# Substitutions in a nanobody against a LysR family regulator

The target is a LysR family transcriptional regulator from Bacillota.

Target sequence: MEWQQLEYFRVVARLEHFGQAAKELAIPQPALSRSISKLEEELGVPLFDRMGRSVYLNSFGRVFLERVEKGQSFA

Starting nanobody, numbered sequentially along the chain: QVQLVESGGGVVQAGGSLRLSCAASGSSISNSLLAWYRQAPGNVRRLVAAIASLDFLTNYEDSVRGRFTISRDNAENTVSLQMNSLKPEDTAIYYCNVGRYSYRTGRITQSWGQGTQVTVSS

The two are predicted to dock like this:
Amino acid sequence: MEWQQLEYFRVVARLEHFGQAAKELAIPQPALSRSISKLEEELGVPLFDRMGRSVYLNSFGRVFLERVEKGQSFA
Amino acid sequence: QVQLVESGGGVVQAGGSLRLSCAASGSSISNSLLAWYRQAPGNVRRLVAAIASLDFLTNYEDSVRGRFTISRDNAENTVSLQMNSLKPEDTAIYYCNVGRYSYRTGRITQSWGQGTQVTVSS
Repeated sequence: MEWQQLEYFRVVARLEHFGQAAKELAIPQPALSRSISKLEEELGVPLFDRMGRSVYLNSFGRVFLERVEKGQSFA
Repeated sequence: QVQLVESGGGVVQAGGSLRLSCAASGSSISNSLLAWYRQAPGNVRRLVAAIASLDFLTNYEDSVRGRFTISRDNAENTVSLQMNSLKPEDTAIYYCNVGRYSYRTGRITQSWGQGTQVTVSS
């Protein structure tokens, strides 16, 4: 789990839109999507519900965001 | 393939405690979503508690929050459910579940235990 994955996660969680998050971060959207996917696979759980073009932070995503926002270390 | 064996079920008086344990074999449970579900007579199987690969990354059904605690031990390849302040409404068969999320397919592959009965008498 890398600091960059967590930074990307926070921006996607705030905007709930991969395209807008990629624009704000100034990276290609496929790179952002891949980084989030890798994080979710490492955690064993999706952090977002993906419903067509819509993206919503799910219950695990909210718990994870709370810890990331508090600056807790992760292994 | 993962094989799951639950233990710790039984009969207990309301207000009492039980600890359920689930031993996994055949595969490591690291990077897996571990969960306990329960099914009361005449009802569908419902999520009780789940824990992802990080210990703080947990989710609980509202009716058990504050009373039940899910935990994992990757070295022992086990997941546990500490159940305190038990109520008759908690009477059900409890099932251990291991889910593995594959981002390539967008799917969770699940394995289930056979279940363990918990009965809470008033």

Every structure and outcome here comes from computation, not from measurement.

Candidate 1. The starting nanobody, our first template, receives L54A in CDR2 and Y103R in CDR3. L54 rests against target L43 and F74, and Y103 against target S37 and R50. Compared with the template, the pair produces looser predicted binding. No reliable pose emerges, so new contacts are unknown. Shortening the leucine may cost hydrophobic contact, and the arginine may be repelled by target R50. The template stays.

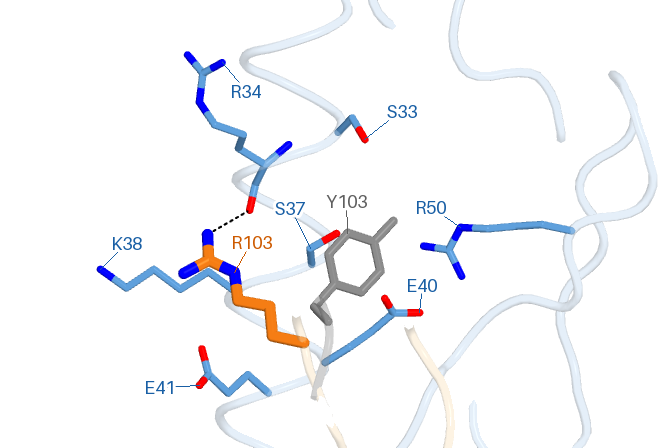
Y103R near target S37, E41 and R50, with the old side chain gray, the new one orange and target residues blue. The close-ups each come from a single predicted structure, whose polar contacts are dashed; the text goes by what most predictions agree on, which may be fewer bonds.

Candidate 2. A52G and L54G both alter CDR2, where A52 touches target V45 and L54 meets target L43 and F74. Together they are predicted to strongly disfavor binding. The nanobody cannot be placed with confidence. Glycine offers no side chain and frees the backbone, so the loop probably loses both nonpolar surface and shape. Neither substitution is kept.

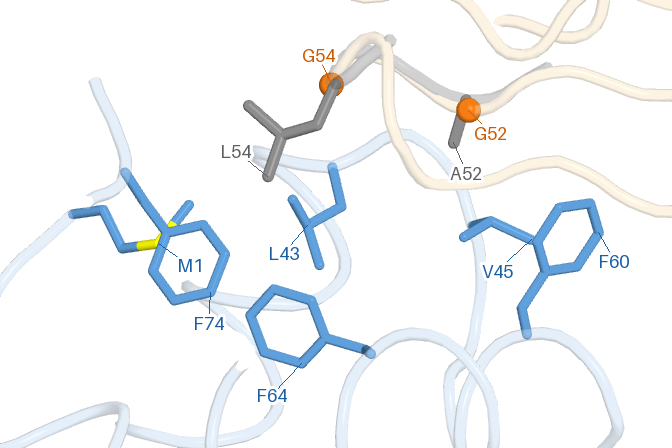
L54G and A52G laid onto the template's pose, near target L43, V45, F64 and F74.

Candidate 3. S102R and I108R put arginines into CDR3. S102 only grazes target E41, and I108 has no lasting contact. The prediction, in short, is better binding. R102 still only grazes E41, and R108 brushes target P46. Elsewhere, binder F56 gains contact with target V63, and binder Y103 with target K38 and E41. Positive charge may suit the target's acidic E40 to E42 stretch, although no salt bridge appears and neither arginine can be credited alone. This candidate becomes the template.

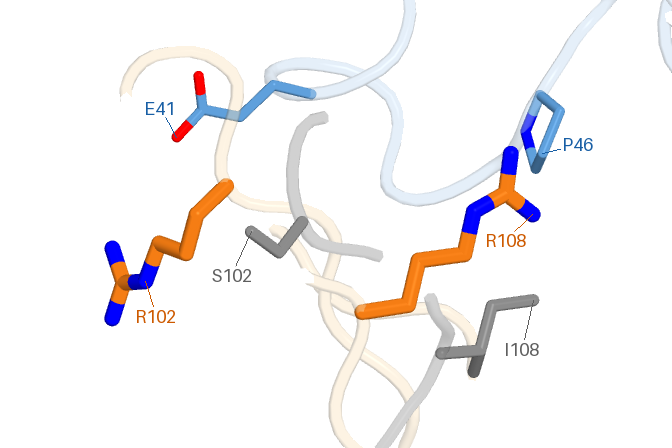
S102R and I108R with target E41 and P46.

Candidate 4. L57F in CDR2 is paired with Y103N. L57 nestles among target L43, F60, V63 and F64, while Y103 touches target S37, K38 and E41 and makes a backbone hydrogen bond to E41. In predicted binding, this is a large step backward. There is no dependable pose to inspect, but a rigid phenylalanine ring may not fit the space that leucine fills. Y103N could also contribute. The template is retained.

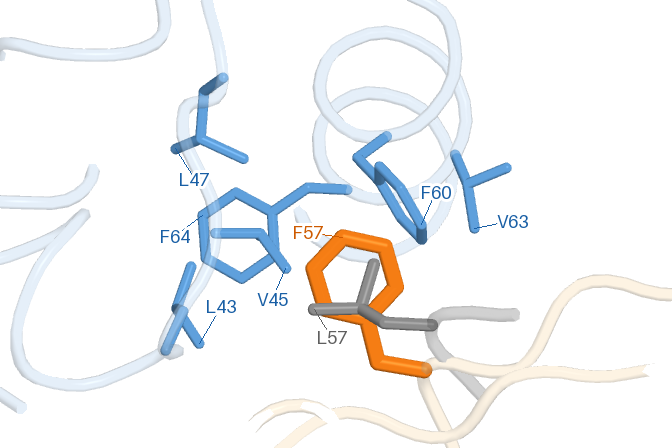
L57F among target L43, F60, V63 and F64.

Candidate 5. F56Y adds a hydroxyl in CDR2, and Y103A removes a ring in CDR3. F56 lies against target V63, F64 and R67, and Y103 against target S37, K38 and E41. The computed effect is to strengthen binding. Y56 keeps the same partners, while A103 retains S37, E41 and the backbone hydrogen bond to E41. Binder Y101 gains contact with target G44 and V45. A ring at 103 thus seems dispensable, and removing it may let CDR3 settle closer, though the gain could also come from Y56. Both substitutions enter the template.

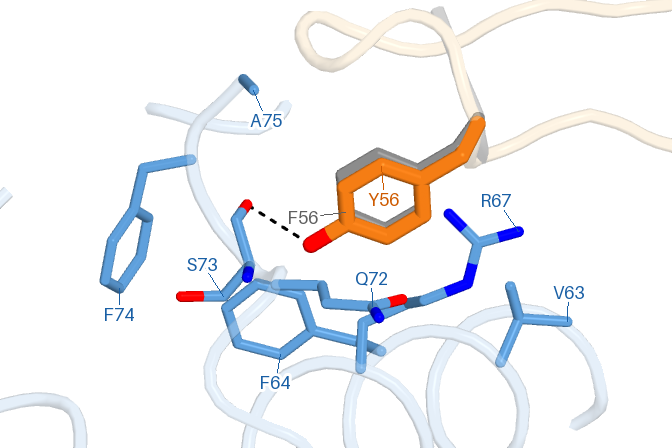
F56Y beside target V63, F64, R67 and S73.

Candidate 6. L54S comes with A103M. In the current template, L54 contacts target L43 and F64, and A103 contacts target S37 and E41. The computed call is greatly weakened binding, and the substitutions are dropped. The modelled pose is too uncertain to interpret. A small polar serine is plausibly a poor partner for leucine and phenylalanine, and any effect of the methionine cannot be separated out.

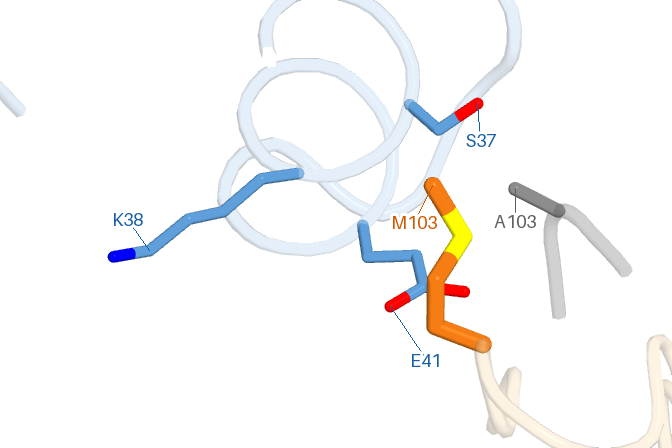
A103M laid onto the template's pose, near target S37, K38 and E41.

Candidate 7. L33V shortens a CDR1 residue that touches target V45 and F60. Y56S removes the ring lying against target V63, F64 and R67. Relative to the template, these changes produce much looser predicted binding. No trustworthy pose results. Both give up nonpolar surface facing hydrophobic target residues, so either could account for the loss. The template stands.

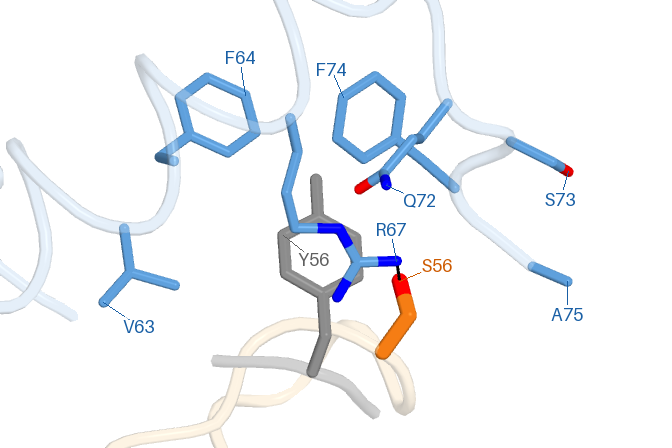
Y56S with target V63, F64 and R67.

Candidate 8. N31G removes a CDR1 side chain that touches target E42, and Y56F takes the hydroxyl off the ring beside target V63, F64 and R67. The combination is predicted to disfavor binding. G31 merely brushes target G44, while F56 contacts target F64, R67 and F74. Losing the E42 contact may matter, as may the altered seating of the ring. Neither change is carried forward.

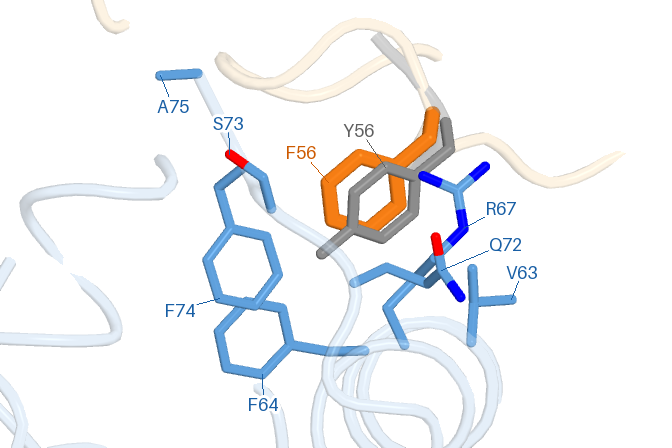
Y56F near target V63, F64, R67 and F74.

Candidate 9. L54I and L57M exchange two CDR2 leucines for other hydrophobic residues of similar size. Both leucines touch target L43 and F64, and L57 also reaches target F60 and V63. In brief, expect much worse binding. The prediction yields no secure placement of the nanobody. Isoleucine branches closer to the backbone and methionine is longer and more flexible, which suggests that shape matters as well as hydrophobicity at one or both positions. The leucines stay.

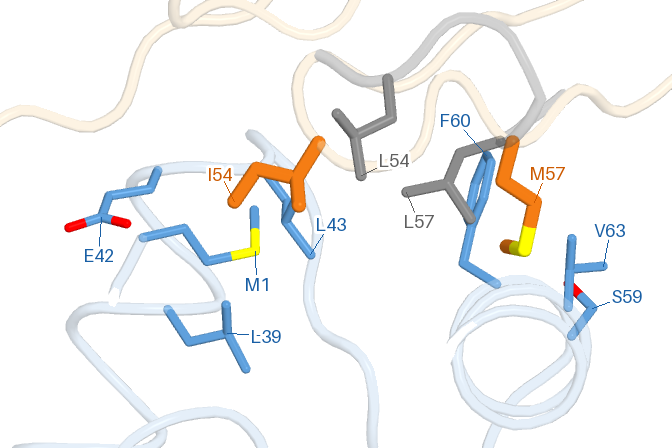
L57M and L54I laid onto the template's pose, near target L43, F60 and V63.

Candidate 10. L33F enlarges the residue facing target V45 and F60, while Y101T shrinks the CDR3 residue spanning target E40, G44, V45 and P46. For modelled binding, the pair is a major setback. Without a reliable pose, the reasons are tentative: phenylalanine may crowd its site, and threonine probably cannot cover the surface that tyrosine does. The template is unchanged.

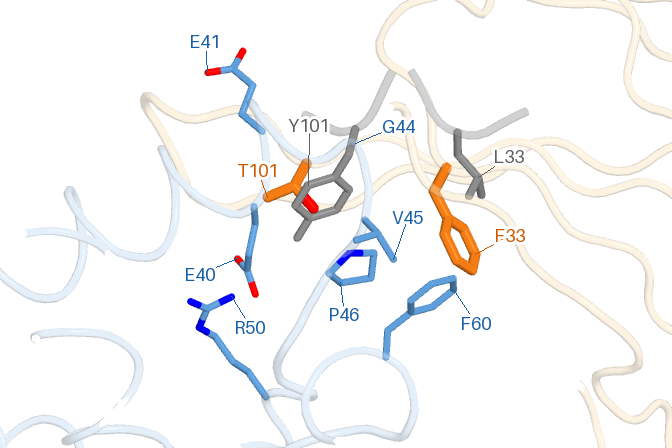
Y101T and L33F with target E40, G44, V45, P46 and F60.

Candidate 11. N31H is combined with Y56F. N31 touches target E42, and Y56 touches target V63, F64 and R67. These substitutions leave predicted binding about as it is. H31 keeps the E42 contact and adds a hydrogen bond to that residue's backbone, while F56 keeps the tyrosine's partners. Candidate 8 differs only in having glycine at 31, so a side chain that reaches E42 appears useful. With no clear gain, the template stays.

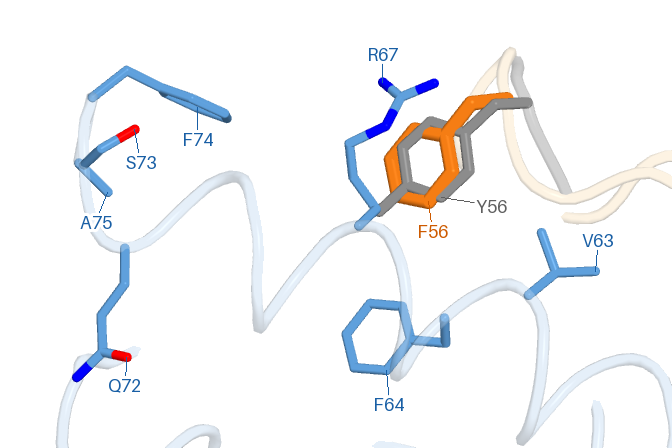
Y56F alongside target V63, F64 and R67.

Candidate 12. L54K alone puts a charged side chain where leucine meets target L43 and F64. Binding is predicted to be severely weakened. The nanobody adopts a different pose, in which K54 only skims target E41. Burying a charge against hydrophobic residues is costly, which probably makes the original arrangement unfavorable. This single substitution isolates the importance of L54, which remains in the template.

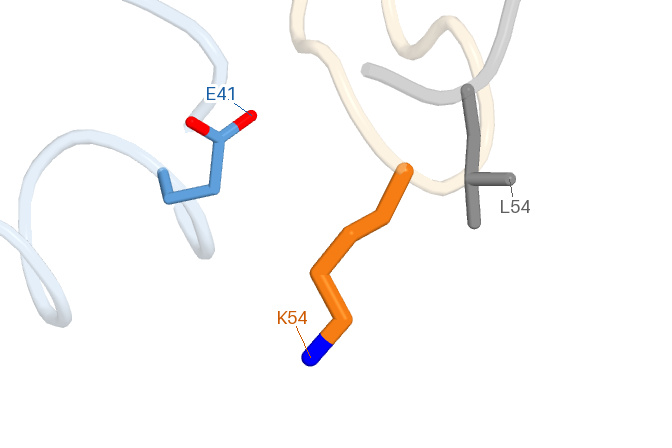
L54K near target E41, with the old binder laid onto the new pose.

Candidate 13. T58N changes a CDR2 residue in only marginal contact with target F60. Compared with the template, it produces tighter predicted binding. N58 is just as marginal against F60, and binder L33 and N59 both lose their contacts with that target residue. The gain belongs to this one substitution, but the contacts do not explain it. T58N joins the template.

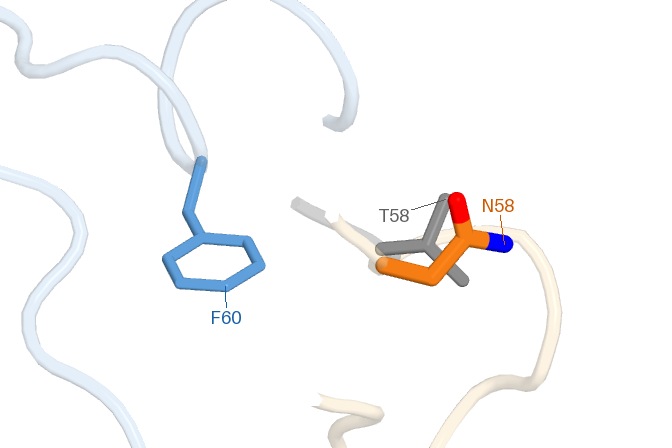
T58N beside target F60.

Candidate 14. L33M and A52M place methionines at two positions that touch target V45. They are predicted to disfavor binding heavily. Both keep V45 and reach target F60, and M52 also meets target V63. Binder A50, L57 and N59 gain contacts with target F60, R67 and V63, respectively. However, binder S53 loses a hydrogen bond to the backbone of target L43, binder N31 leaves target E42, and binder L54 leaves target F64. The longer side chains may lever the nanobody off contacts that matter more than the new ones. The candidate is set aside.

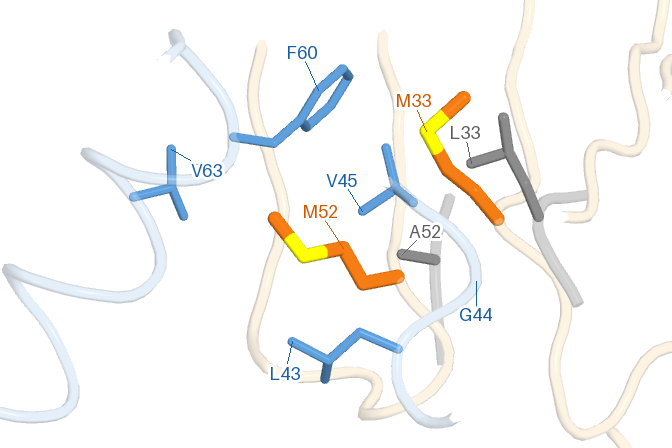
A52M and L33M near target V45, F60 and V63.

Candidate 15. Y56I is paired with N58H. In this template, Y56 contacts target V63, F64, R67 and S73 and hydrogen-bonds to the S73 backbone, while N58 grazes target F60. Put simply, the prediction is far worse binding. No convincing pose is found. Isoleucine lacks both the flat ring and the hydroxyl of tyrosine, a plausible cause, though the histidine may also undo the benefit of N58. The template holds.

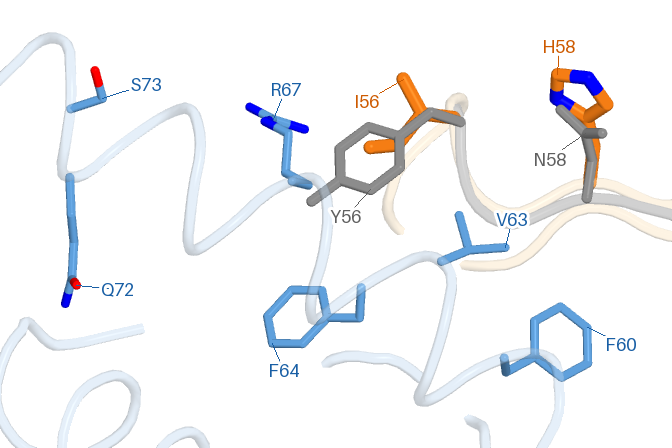
Y56I and N58H with target F60, V63, F64, R67 and S73.

Candidate 16. Y101E alone replaces the ring lying across target E40, G44, V45 and P46 with an acidic side chain. The computed verdict is sharply weakened binding. E101 touches target E41, V45 and P46, and binder R108 gains a hydrogen bond to the backbone of target G44. That bond apparently cannot make up for losing the ring and bringing negative charge near the target's glutamates. Y101 stays.

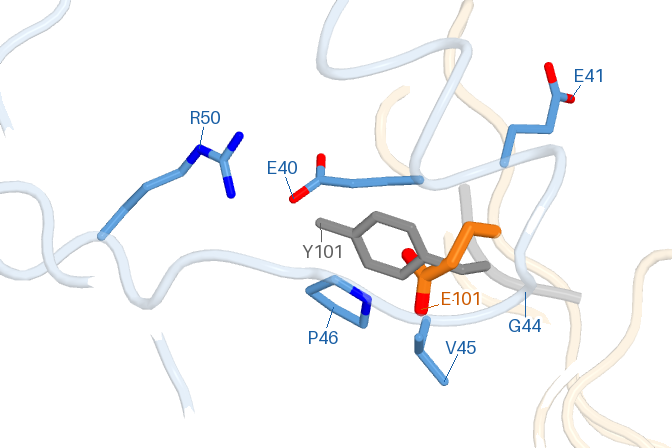
Y101E near target E40, E41, G44, V45 and P46.

The best design overall is candidate 13, which carries F56Y, T58N, S102R, Y103A and I108R. Its predicted binding is far better than that of the starting nanobody, and its interface is modelled with moderate confidence.

Final sequence: QVQLVESGGGVVQAGGSLRLSCAASGSSISNSLLAWYRQAPGNVRRLVAAIASLDYLNNYEDSVRGRFTISRDNAENTVSLQMNSLKPEDTAIYYCNVGRYRARTGRRTQSWGQGTQVTVSS

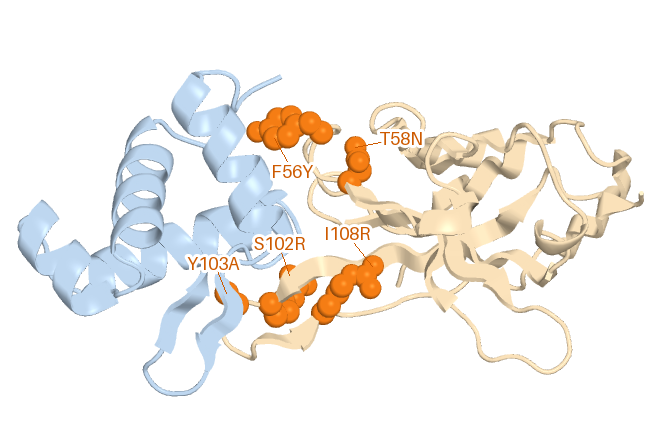
The whole final complex, with the target pale blue, the binder pale orange and side chains that differ from the start as orange spheres.

The predictions favor a binder whose CDR2 fits the hydrophobic patch of target L43, F60, V63 and F64. That means leucine at binder positions 54 and 57 and an aromatic ring at 56, where tyrosine can also hydrogen-bond to the backbone of target S73. Binder S53 supplies hydrogen bonds to the backbone of target E42 and L43, binder L33 and a small A52 sit against target V45, and asparagine or histidine at binder position 31 reaches target E42. Asparagine is preferred to threonine at 58, for reasons that remain unclear.

In CDR3, the predictions favor tyrosine at 101, lying over the target's G44 to P46 loop. Alanine suffices at 103, where the hydrogen bond comes from the backbone, and arginines at 102 and 108 help as a pair. The clearest things to avoid, each tested alone, are lysine at 54 and glutamate at 101. Paired substitutions also argue, less directly, against shrinking or reshaping the CDR2 leucines, removing the ring at 56, placing glycine at 31 or 52, and putting longer or bulkier side chains at 33 and 52.